Q: The target is a pyridoxamine 5'-phosphate oxidase N-terminal domain-containing protein from Bacteroidales.

Target sequence: MQIALHFLSLHKEVALATSEGNLPKIRIFQIMRQETTTLYFATSSQKAVYQQLKQNPHIEILAMHGQVSVRCAGKANFNVDDECKRWIYEHNPVLQRLYSGYDKLAYFSFNIEEMDYYDLRPTPPVFRHFNLLEGTEGAGFVGERFTKK

Starting minibinder: LPFDPDDTPEQRRLKRRVVVWAQEALAAAEADGSPEQQKVAAELRLLFIFGDELNVHKGMAEVLLEGQADRFSEPELEEIRAVAQ

Co-folded model of the target and the binder:
Amino acid sequence: MQIALHFLSLHKEVALATSEGNLPKIRIFQIMRQETTTLYFATSSQKAVYQQLKQNPHIEILAMHGQVSVRCAGKANFNVDDECKRWIYEHNPVLQRLYSGYDKLAYFSFNIEEMDYYDLRPTPPVFRHFNLLEGTEGAGFVGERFTKK
Amino acid sequence: LPFDPDDTPEQRRLKRRVVVWAQEALAAAEADGSPEQQKVAAELRLLFIFGDELNVHKGMAEVLLEGQADRFSEPELEEIRAVAQ
């Protein structure tokens, strides 16, 4: 699990998937702050993703770099501490260029419930699955030839 | 990247030029590797991320003036300043 969390700390631009009814929607987000298994993002109430998350808070993210990827599933929560909002705004000059105050943005946390870590570099490839709700960990599927009986 | 509804044709032309210059500046900054240019690249990347549904042209112009001014002639800088206003 630590290797996947560390990967996210290095590769902060993620594809973030949401739902609009039965339709999948996706765009790029930057991870603004990471506290163990909680990630924080900033957006605007003017964007479609804001309404999508209000209607259905389920998120999946994917970070990829080279032959390594991390996929996380979990839920959004718009109740973000005031200290965290200020910190994000203060540490991101772009947000300050776009908004006159930290309170003009819509912030949400992403509470990770499941993670997949995938690395193609070794033979066999490493696939790890983490279930944070149950506190369990297991190997993922690596292909029929490498599957243990 | 949306324009403001009240932009004149000339304002839209200038904003389109700033977007092209921001794309070129991002590529140059990513290739540079210096800490200063990596900061410029990080800012431009986030502006492009936010710009999918929001007007970010002013912010792009500001980054160009602050971190990439040496890439531009004085007439080009005047155009960038006009967008930064």
């Amino acid at each position: 699990m630590q290797i996947a969390l560390h990967f996210l700390s290095l590769h902060k631009e993620v594809a973030l998937a949401t739902s609009e009814g039965n339709l999948p929607k996706i765009r790029i987000f930057q991870i603004m702050r990471q506290e163990t298994t909680t990630l924080y993002f900033a957006t605007s109430s003017q964007k479609a993703v804001y309404q999508q998350l209000k209607q259905n808070p389920h998120i999946e993210i994917l970070a990829m770099h080279g032959q390594v990827s991390v996929r996380c599933a979990g839920k959004a929560n718009f109740n973000v501490d005031d200290e965290c909002k200020r910190w994000i705004y203060e540490h991101n000059p772009v947000l300050q260029r776009l908004y006159s105050g930290y309170d003009k943005l819509a912030y949400f946390s992403f509470n990770i419930e499941e993670m997949d870590y995938y690395d193609l570099r070794p033979t066999p490839p490493v696939f790890r699955h983490f279930n944070l709700l149950e506190g369990t960990e297991g190997a993922g599927f690596v292909g029929e030839r490498f599957t243990k009986k | 990247l949306p324009f403001d509804p009240d932009d004149t044709p000339e304002q839209r032309r200038l904003k389109r030029r700033v977007v092209v210059w921001a794309q070129e500046a991002l590529a140059a900054a990513e290739a540079d590797g210096s800490p200063e240019q990596q900061k410029v690249a990080a800012e431009l990347r986030l502006l492009f991320i936010f710009g999918d549904e929001l007007n970010v042209h002013k912010g792009m112009a500001e980054v160009l003036l602050e971190g990439q001014a040496d890439r531009f002639s004085e007439p080009e800088l005047e155009e960038i300043r006009a967008v930064a206003q």

A: All structures and binding effects here are computed, and none has been tested experimentally.

Q: What does Phe50Arg + Glu62Gln + Glu66Asp do to the binder?

A: Binder Phe50 rests against target Thr43, Leu95, Leu98 and Leu105, and its backbone hydrogen-bonds to Lys47. Both glutamates form salt bridges with target Arg97. Predicted binding is much weaker, with no reliable placement on the target. Putting a charge among leucines is a likely cause, though the mutations are not separated.

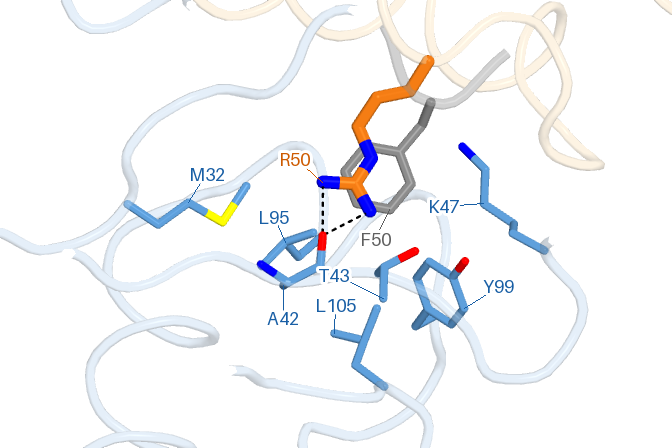
Phe50Arg, with the old side chain gray, the new one orange, and target residues including Leu95 and Leu105 blue. Here and below, any dashes link polar atoms that lie close in one sampled model; the discussion ignores those that don't recur across predictions.

Q: How about Phe50Ile + Glu53Arg + Glu66Lys?

A: Besides Phe50 and Glu66, this replaces binder Glu53, which touches target Lys47 and hydrogen-bonds to the Ala48 backbone. The variant greatly underperforms in silico, and its binding mode is uncertain. The new positive charges may repel target Lys47 and Arg97.

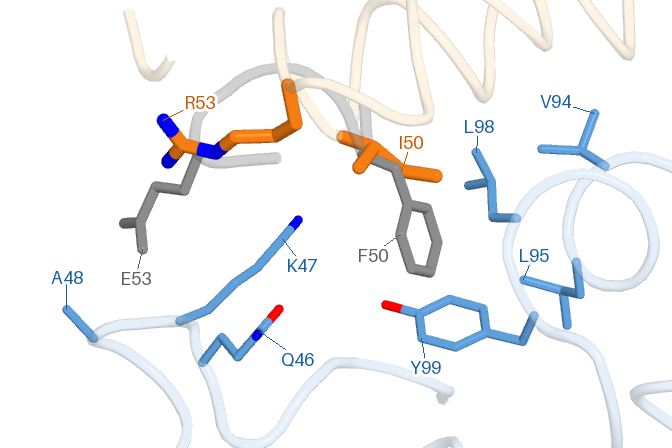
Phe50Ile + Glu53Arg overlaid on the earlier pose, near target Lys47, Leu95 and Leu98.

Q: And Ile49Leu + Glu53Gln?

A: Binder Ile49, in helix 2, lies against target Glu13 and Ile28, while Glu53 meets target Lys47. Predicted binding is about unchanged, so the start remains the running best. Leu49 keeps the same partners, but the binder shifts, and Gln53 now touches target Phe29 and hydrogen-bonds with Gln30, Ala42 and Thr43. New contacts may offset losses such as binder Arg45's salt bridge to target Glu13.

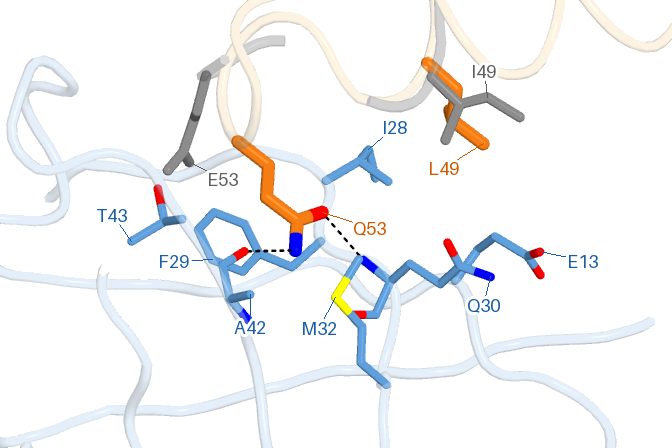
Ile49Leu + Glu53Gln near target Ile28, Phe29 and Gln30, with the old binder overlaid on the new pose.

Q: What happens with Glu43Thr + Asp52Ser?

A: Binder Glu43 touches target Pro93 and Val94 and pairs with Arg97, while binder Asp52 pairs with target Lys47. The predicted effect is strongly negative, and no dependable complex emerges. Losing charge pairing on both sides of the site could explain it.

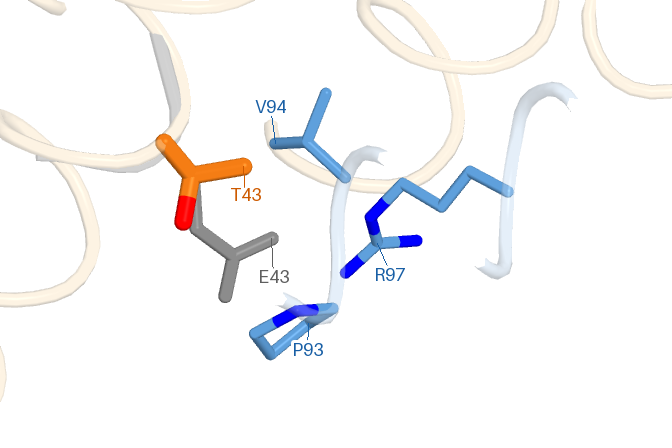
Glu43Thr overlaid on the earlier pose, beside target Pro93, Val94 and Arg97.

Q: What about Glu62Gln alone?

A: Binder Glu62 reaches from helix 3 to pair with target Arg97. Predicted binding is stronger, making this the running best. Gln62 hydrogen-bonds to that arginine instead, and binder Glu53 gains a salt bridge to target Lys47 and a hydrogen bond to Tyr99. With binder Glu43 and Glu66 already beside the arginine, another charge may be dispensable.

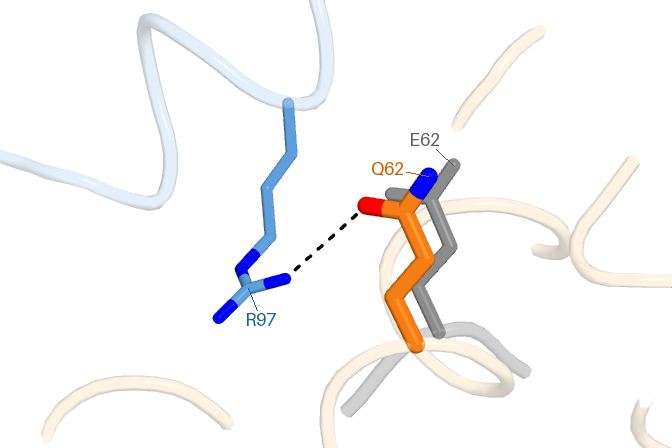
Glu62Gln beside target Arg97.

Q: How does Leu47Ala fare on that background?

A: Binder Leu47, in helix 2, covers target Val94 and Leu98. The mutation is predicted to be harmful. Alanine reaches only Val94, probably leaving this hydrophobic patch less well covered.

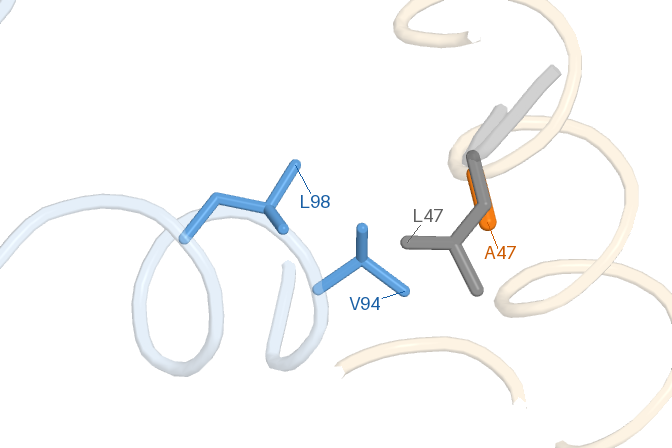
Leu47Ala beside target Val94 and Leu98.

Q: And Leu46Glu + Phe50Trp?

A: Binder Leu46 sits against target Gln30, Met32 and Val94, and Phe50 at this stage touches target Met32, Leu95, Leu98 and Tyr99. The pair underperforms badly in silico. Both new residues hydrogen-bond to target Gln30, and the tryptophan packs broadly, but binder Arg45 loses target Glu13. A partly buried charge or a bulky ring may cost more than those contacts return.

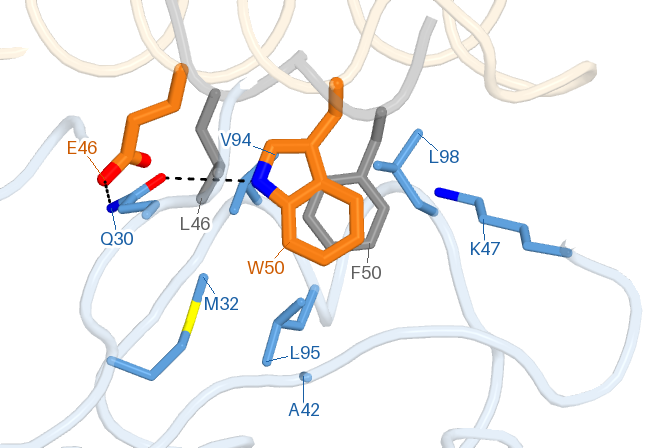
Leu46Glu + Phe50Trp among target Gln30, Met32, Val94 and Leu98.

Q: What does Leu46Tyr do?

A: It replaces only that leucine between target Gln30, Met32 and Val94. Predicted binding is far weaker, with no convincing docked arrangement. The space probably cannot accommodate a rigid ring with a polar tip.

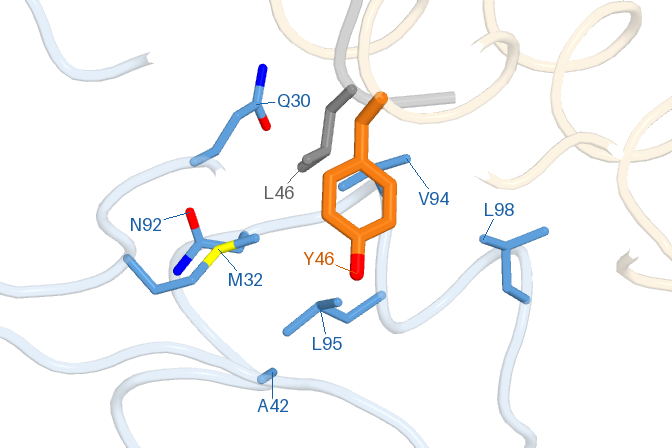
Leu46Tyr near target Gln30, Met32 and Val94.

Q: How about Asp4Pro + Phe50Met + Gly59Ala?

A: Binder Asp4 has no lasting target contact, Phe50 occupies the patch around target Leu95, and Gly59 only grazes target Arg97. The predicted effect is positive, and all three join the running best. Met50 keeps target Leu95 and Leu98, Ala59 rests against Arg97, and Pro4 stays off the interface. Methionine's flexibility or alanine's preference for helices may help, but neither is isolated.

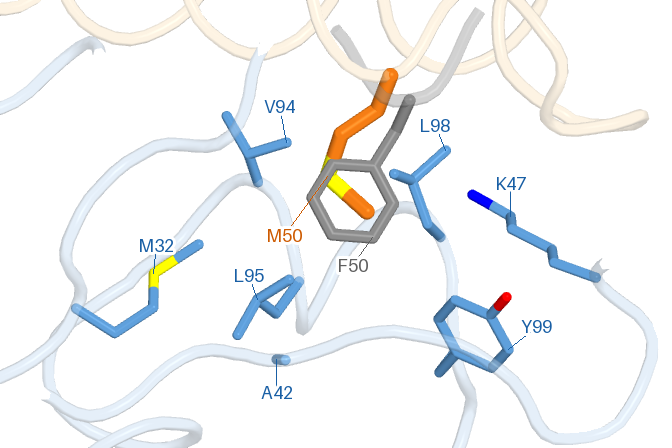
Phe50Met near target Leu95, Leu98 and Tyr99.

Q: What comes of Leu46Ser + Gln62Glu?

A: Binder Leu46 contacts target Gln30, Met32 and Val94, and Gln62 hydrogen-bonds to target Arg97. The variant underperforms in silico. Glu62 restores the salt bridge, while Ser46 hydrogen-bonds to Gln30 and keeps Val94 but loses Met32. A polar contact seems a poor substitute for leucine's packing.

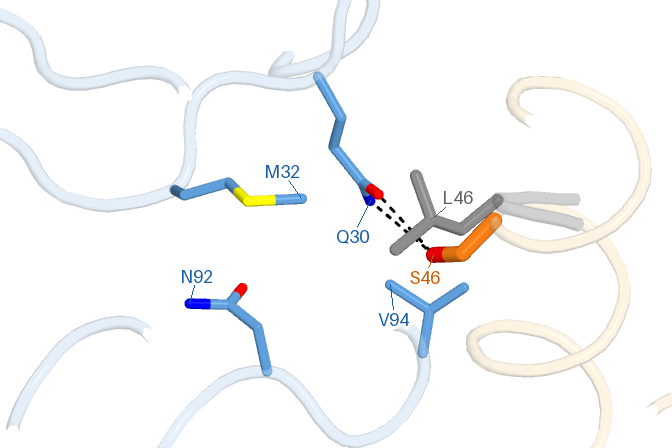
Leu46Ser near target Gln30, Met32 and Val94.

Q: And Gln37Met + Leu46Ser?

A: The same leucine changes, now with binder Gln37, which has no steady target partner. The predicted effect is strongly negative. Ser46 again loses target Met32, and Met37 finds no partner. The shared serine is the likely problem, though the contacts don't explain the larger drop.

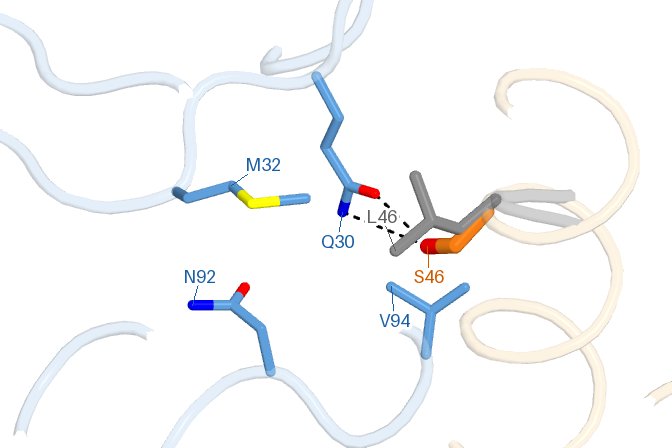
Leu46Ser with target Gln30, Met32, Asn92 and Val94.

Q: What about Leu47Val + Asp52Lys?

A: Binder Leu47 spans target Val94 and Leu98, and loop residue Asp52 pairs with target Lys47. Predicted binding is weaker. Valine misses Leu98, as alanine does, and Lys52 makes no stable contact. Shorter reach and the lost salt bridge may both contribute.

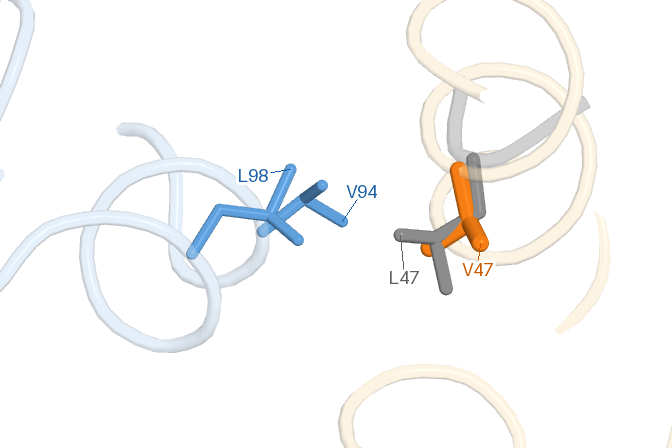
Leu47Val beside target Val94 and Leu98.

Q: How does Leu1Met + Ala28Glu do?

A: Neither binder Leu1, at the N-terminus, nor Ala28, in helix 1, consistently touches the target. The variant outperforms in silico and becomes the running best. The new residues also stay off the interface. Binder Asn55 regains a hydrogen bond to the target's Leu98 backbone, but the contacts offer no direct explanation.

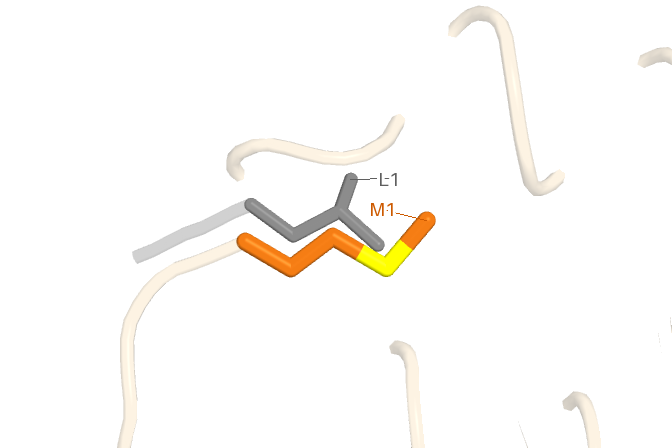
Leu1Met, with no target residue close enough to draw.

Q: What happens with Asp52Gln + Gln62Trp?

A: These binder residues hold target Lys47 and Arg97, respectively. The pair is predicted to be very harmful, leaving the binder's position unresolved. It may both forfeit a salt bridge and crowd the arginine.

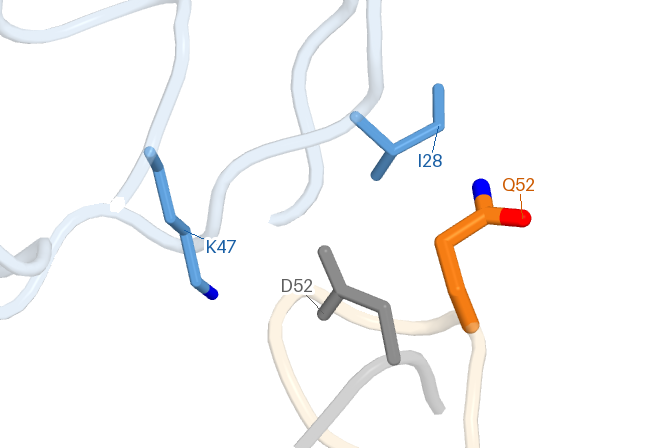
Asp52Gln overlaid on the earlier pose, near target Ile28 and Lys47.

Q: And Gln62Glu by itself?

A: Binder Gln62 hydrogen-bonds to target Arg97. Reverting it is predicted to be harmless but brings no gain, so the running best keeps glutamine. The salt bridge returns, while binder Asn55 loses its hydrogen bond. Glutamine's earlier advantage apparently depends on the background, and serine looks more responsible for the Leu46Ser + Gln62Glu result.

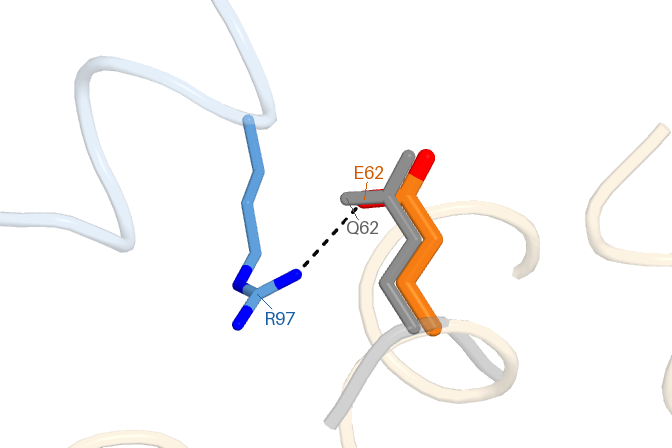
Gln62Glu beside target Arg97.

Q: How about Glu53Lys + Ala59Val?

A: Binder Glu53 pairs with target Lys47, touches Leu98 and hydrogen-bonds to Tyr99. Binder Ala59 lies against target Arg97. Predicted binding is much weaker, without a trustworthy bound structure. The new lysine may repel Lys47, and branched valine may fit poorly in helix 3.

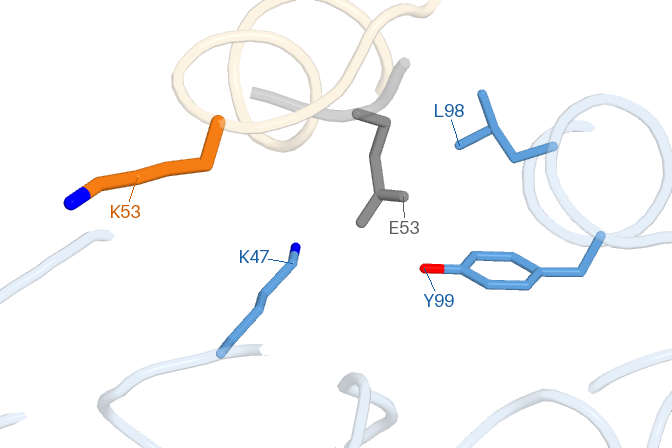
Glu53Lys overlaid on the earlier pose, near target Lys47, Leu98 and Tyr99.

Q: What does Asp52Tyr + Gln62Ile + Glu66Gln do?

A: Binder Asp52 pairs with target Lys47, while Gln62 and Glu66 engage target Arg97. The variant greatly underperforms in silico and has no clear binding mode. Removing acidic partners from both basic residues is a plausible cause.

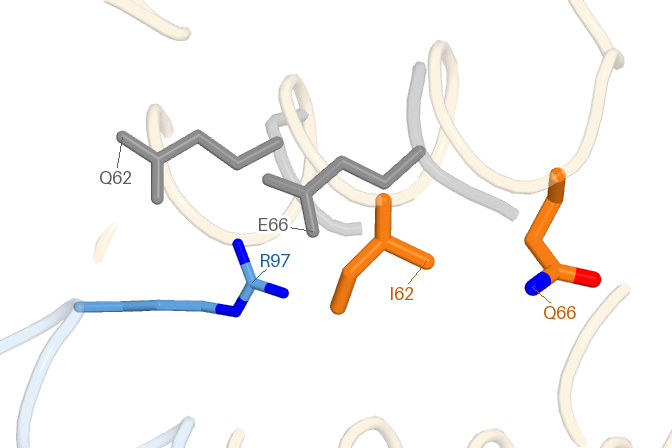
Gln62Ile + Glu66Gln overlaid on the earlier pose, beside target Arg97.

Q: And Glu53Arg + Gln62Glu + Val63Pro?

A: Binder Glu53 links target Lys47 and Tyr99, while Gln62 and Val63 meet target Arg97. The predicted effect is strongly negative, and the placement is uncertain. Since Gln62Glu alone is neutral, suspicion falls on the charge reversal or on proline disrupting helix 3.

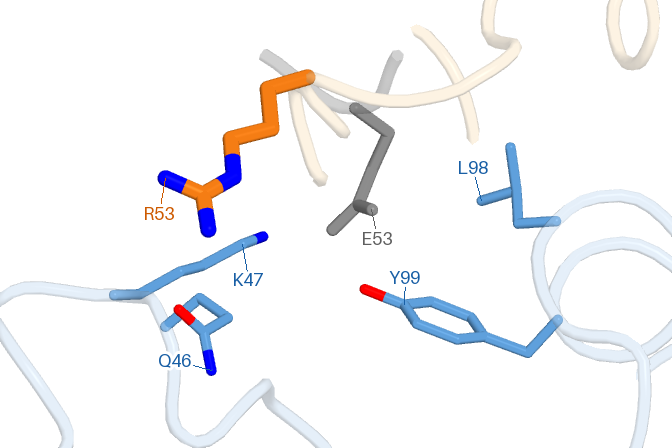
Glu53Arg overlaid on the earlier pose, near target Lys47, Leu98 and Tyr99.

Q: What about Met50Arg + Asn55Gly + Ala59Gln?

A: Binder Met50 contacts target Leu95 and Leu98, Asn55 bonds to the latter's backbone, and Ala59 touches target Arg97. Predicted binding is far weaker, with no credible complex. Arginine again brings charge to a hydrophobic patch, though a looser loop or extra bulk at position 59 could also matter.

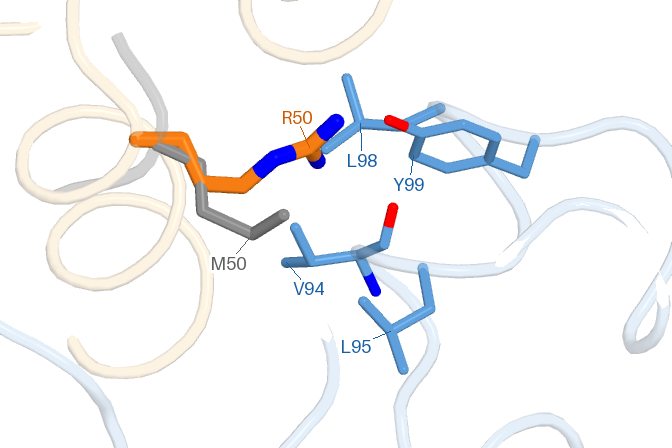
Met50Arg overlaid on the earlier pose, near target Val94, Leu95 and Leu98.

Q: Which design is best overall?

A: The one carrying Leu1Met + Asp4Pro + Ala28Glu + Phe50Met + Gly59Ala + Glu62Gln. Its predicted binding is much stronger than the start's, and its interface is confidently modelled.

Final sequence: MPFPPDDTPEQRRLKRRVVVWAQEALAEAEADGSPEQQKVAAELRLLFIMGDELNVHKAMAQVLLEGQADRFSEPELEEIRAVAQ

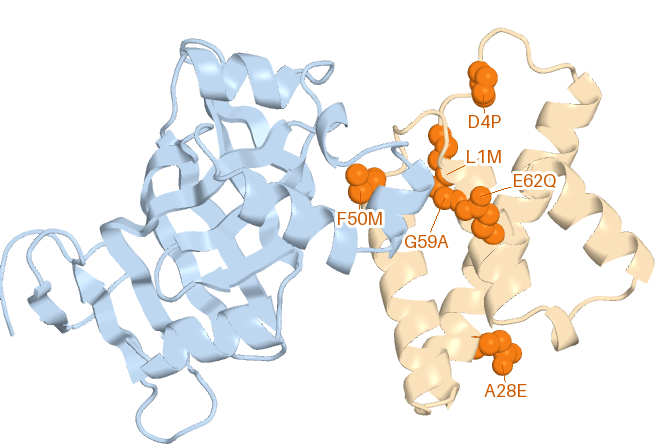
The final complex, with the target pale blue, the binder pale orange and the mutated side chains as orange spheres.

Q: What does this target want from a binder?

A: The predictions favor a hydrophobic center flanked by acidic residues. On binder helix 2, Leu46, Leu47 and Met50 cover target Met32, Val94, Leu95 and Leu98. Beside them, isoleucine or leucine at 49 meets target Ile28, and Arg45 pairs with target Glu13.

In the binder's loop, acidic Asp52 and Glu53 hold target Lys47, and Asn55 bonds to the target backbone. Target Arg97 is surrounded by binder Glu43 and Glu66, small Ala59, nonpolar Val63, and glutamine or glutamate at 62.

The clearest things to avoid are shortening binder Leu47 and putting tyrosine at 46. Variants with several mutations also argue against polar or charged residues at 46 and 50, removing or reversing the acids at 43, 52 and 66, a positive charge at 53, and proline in helix 3.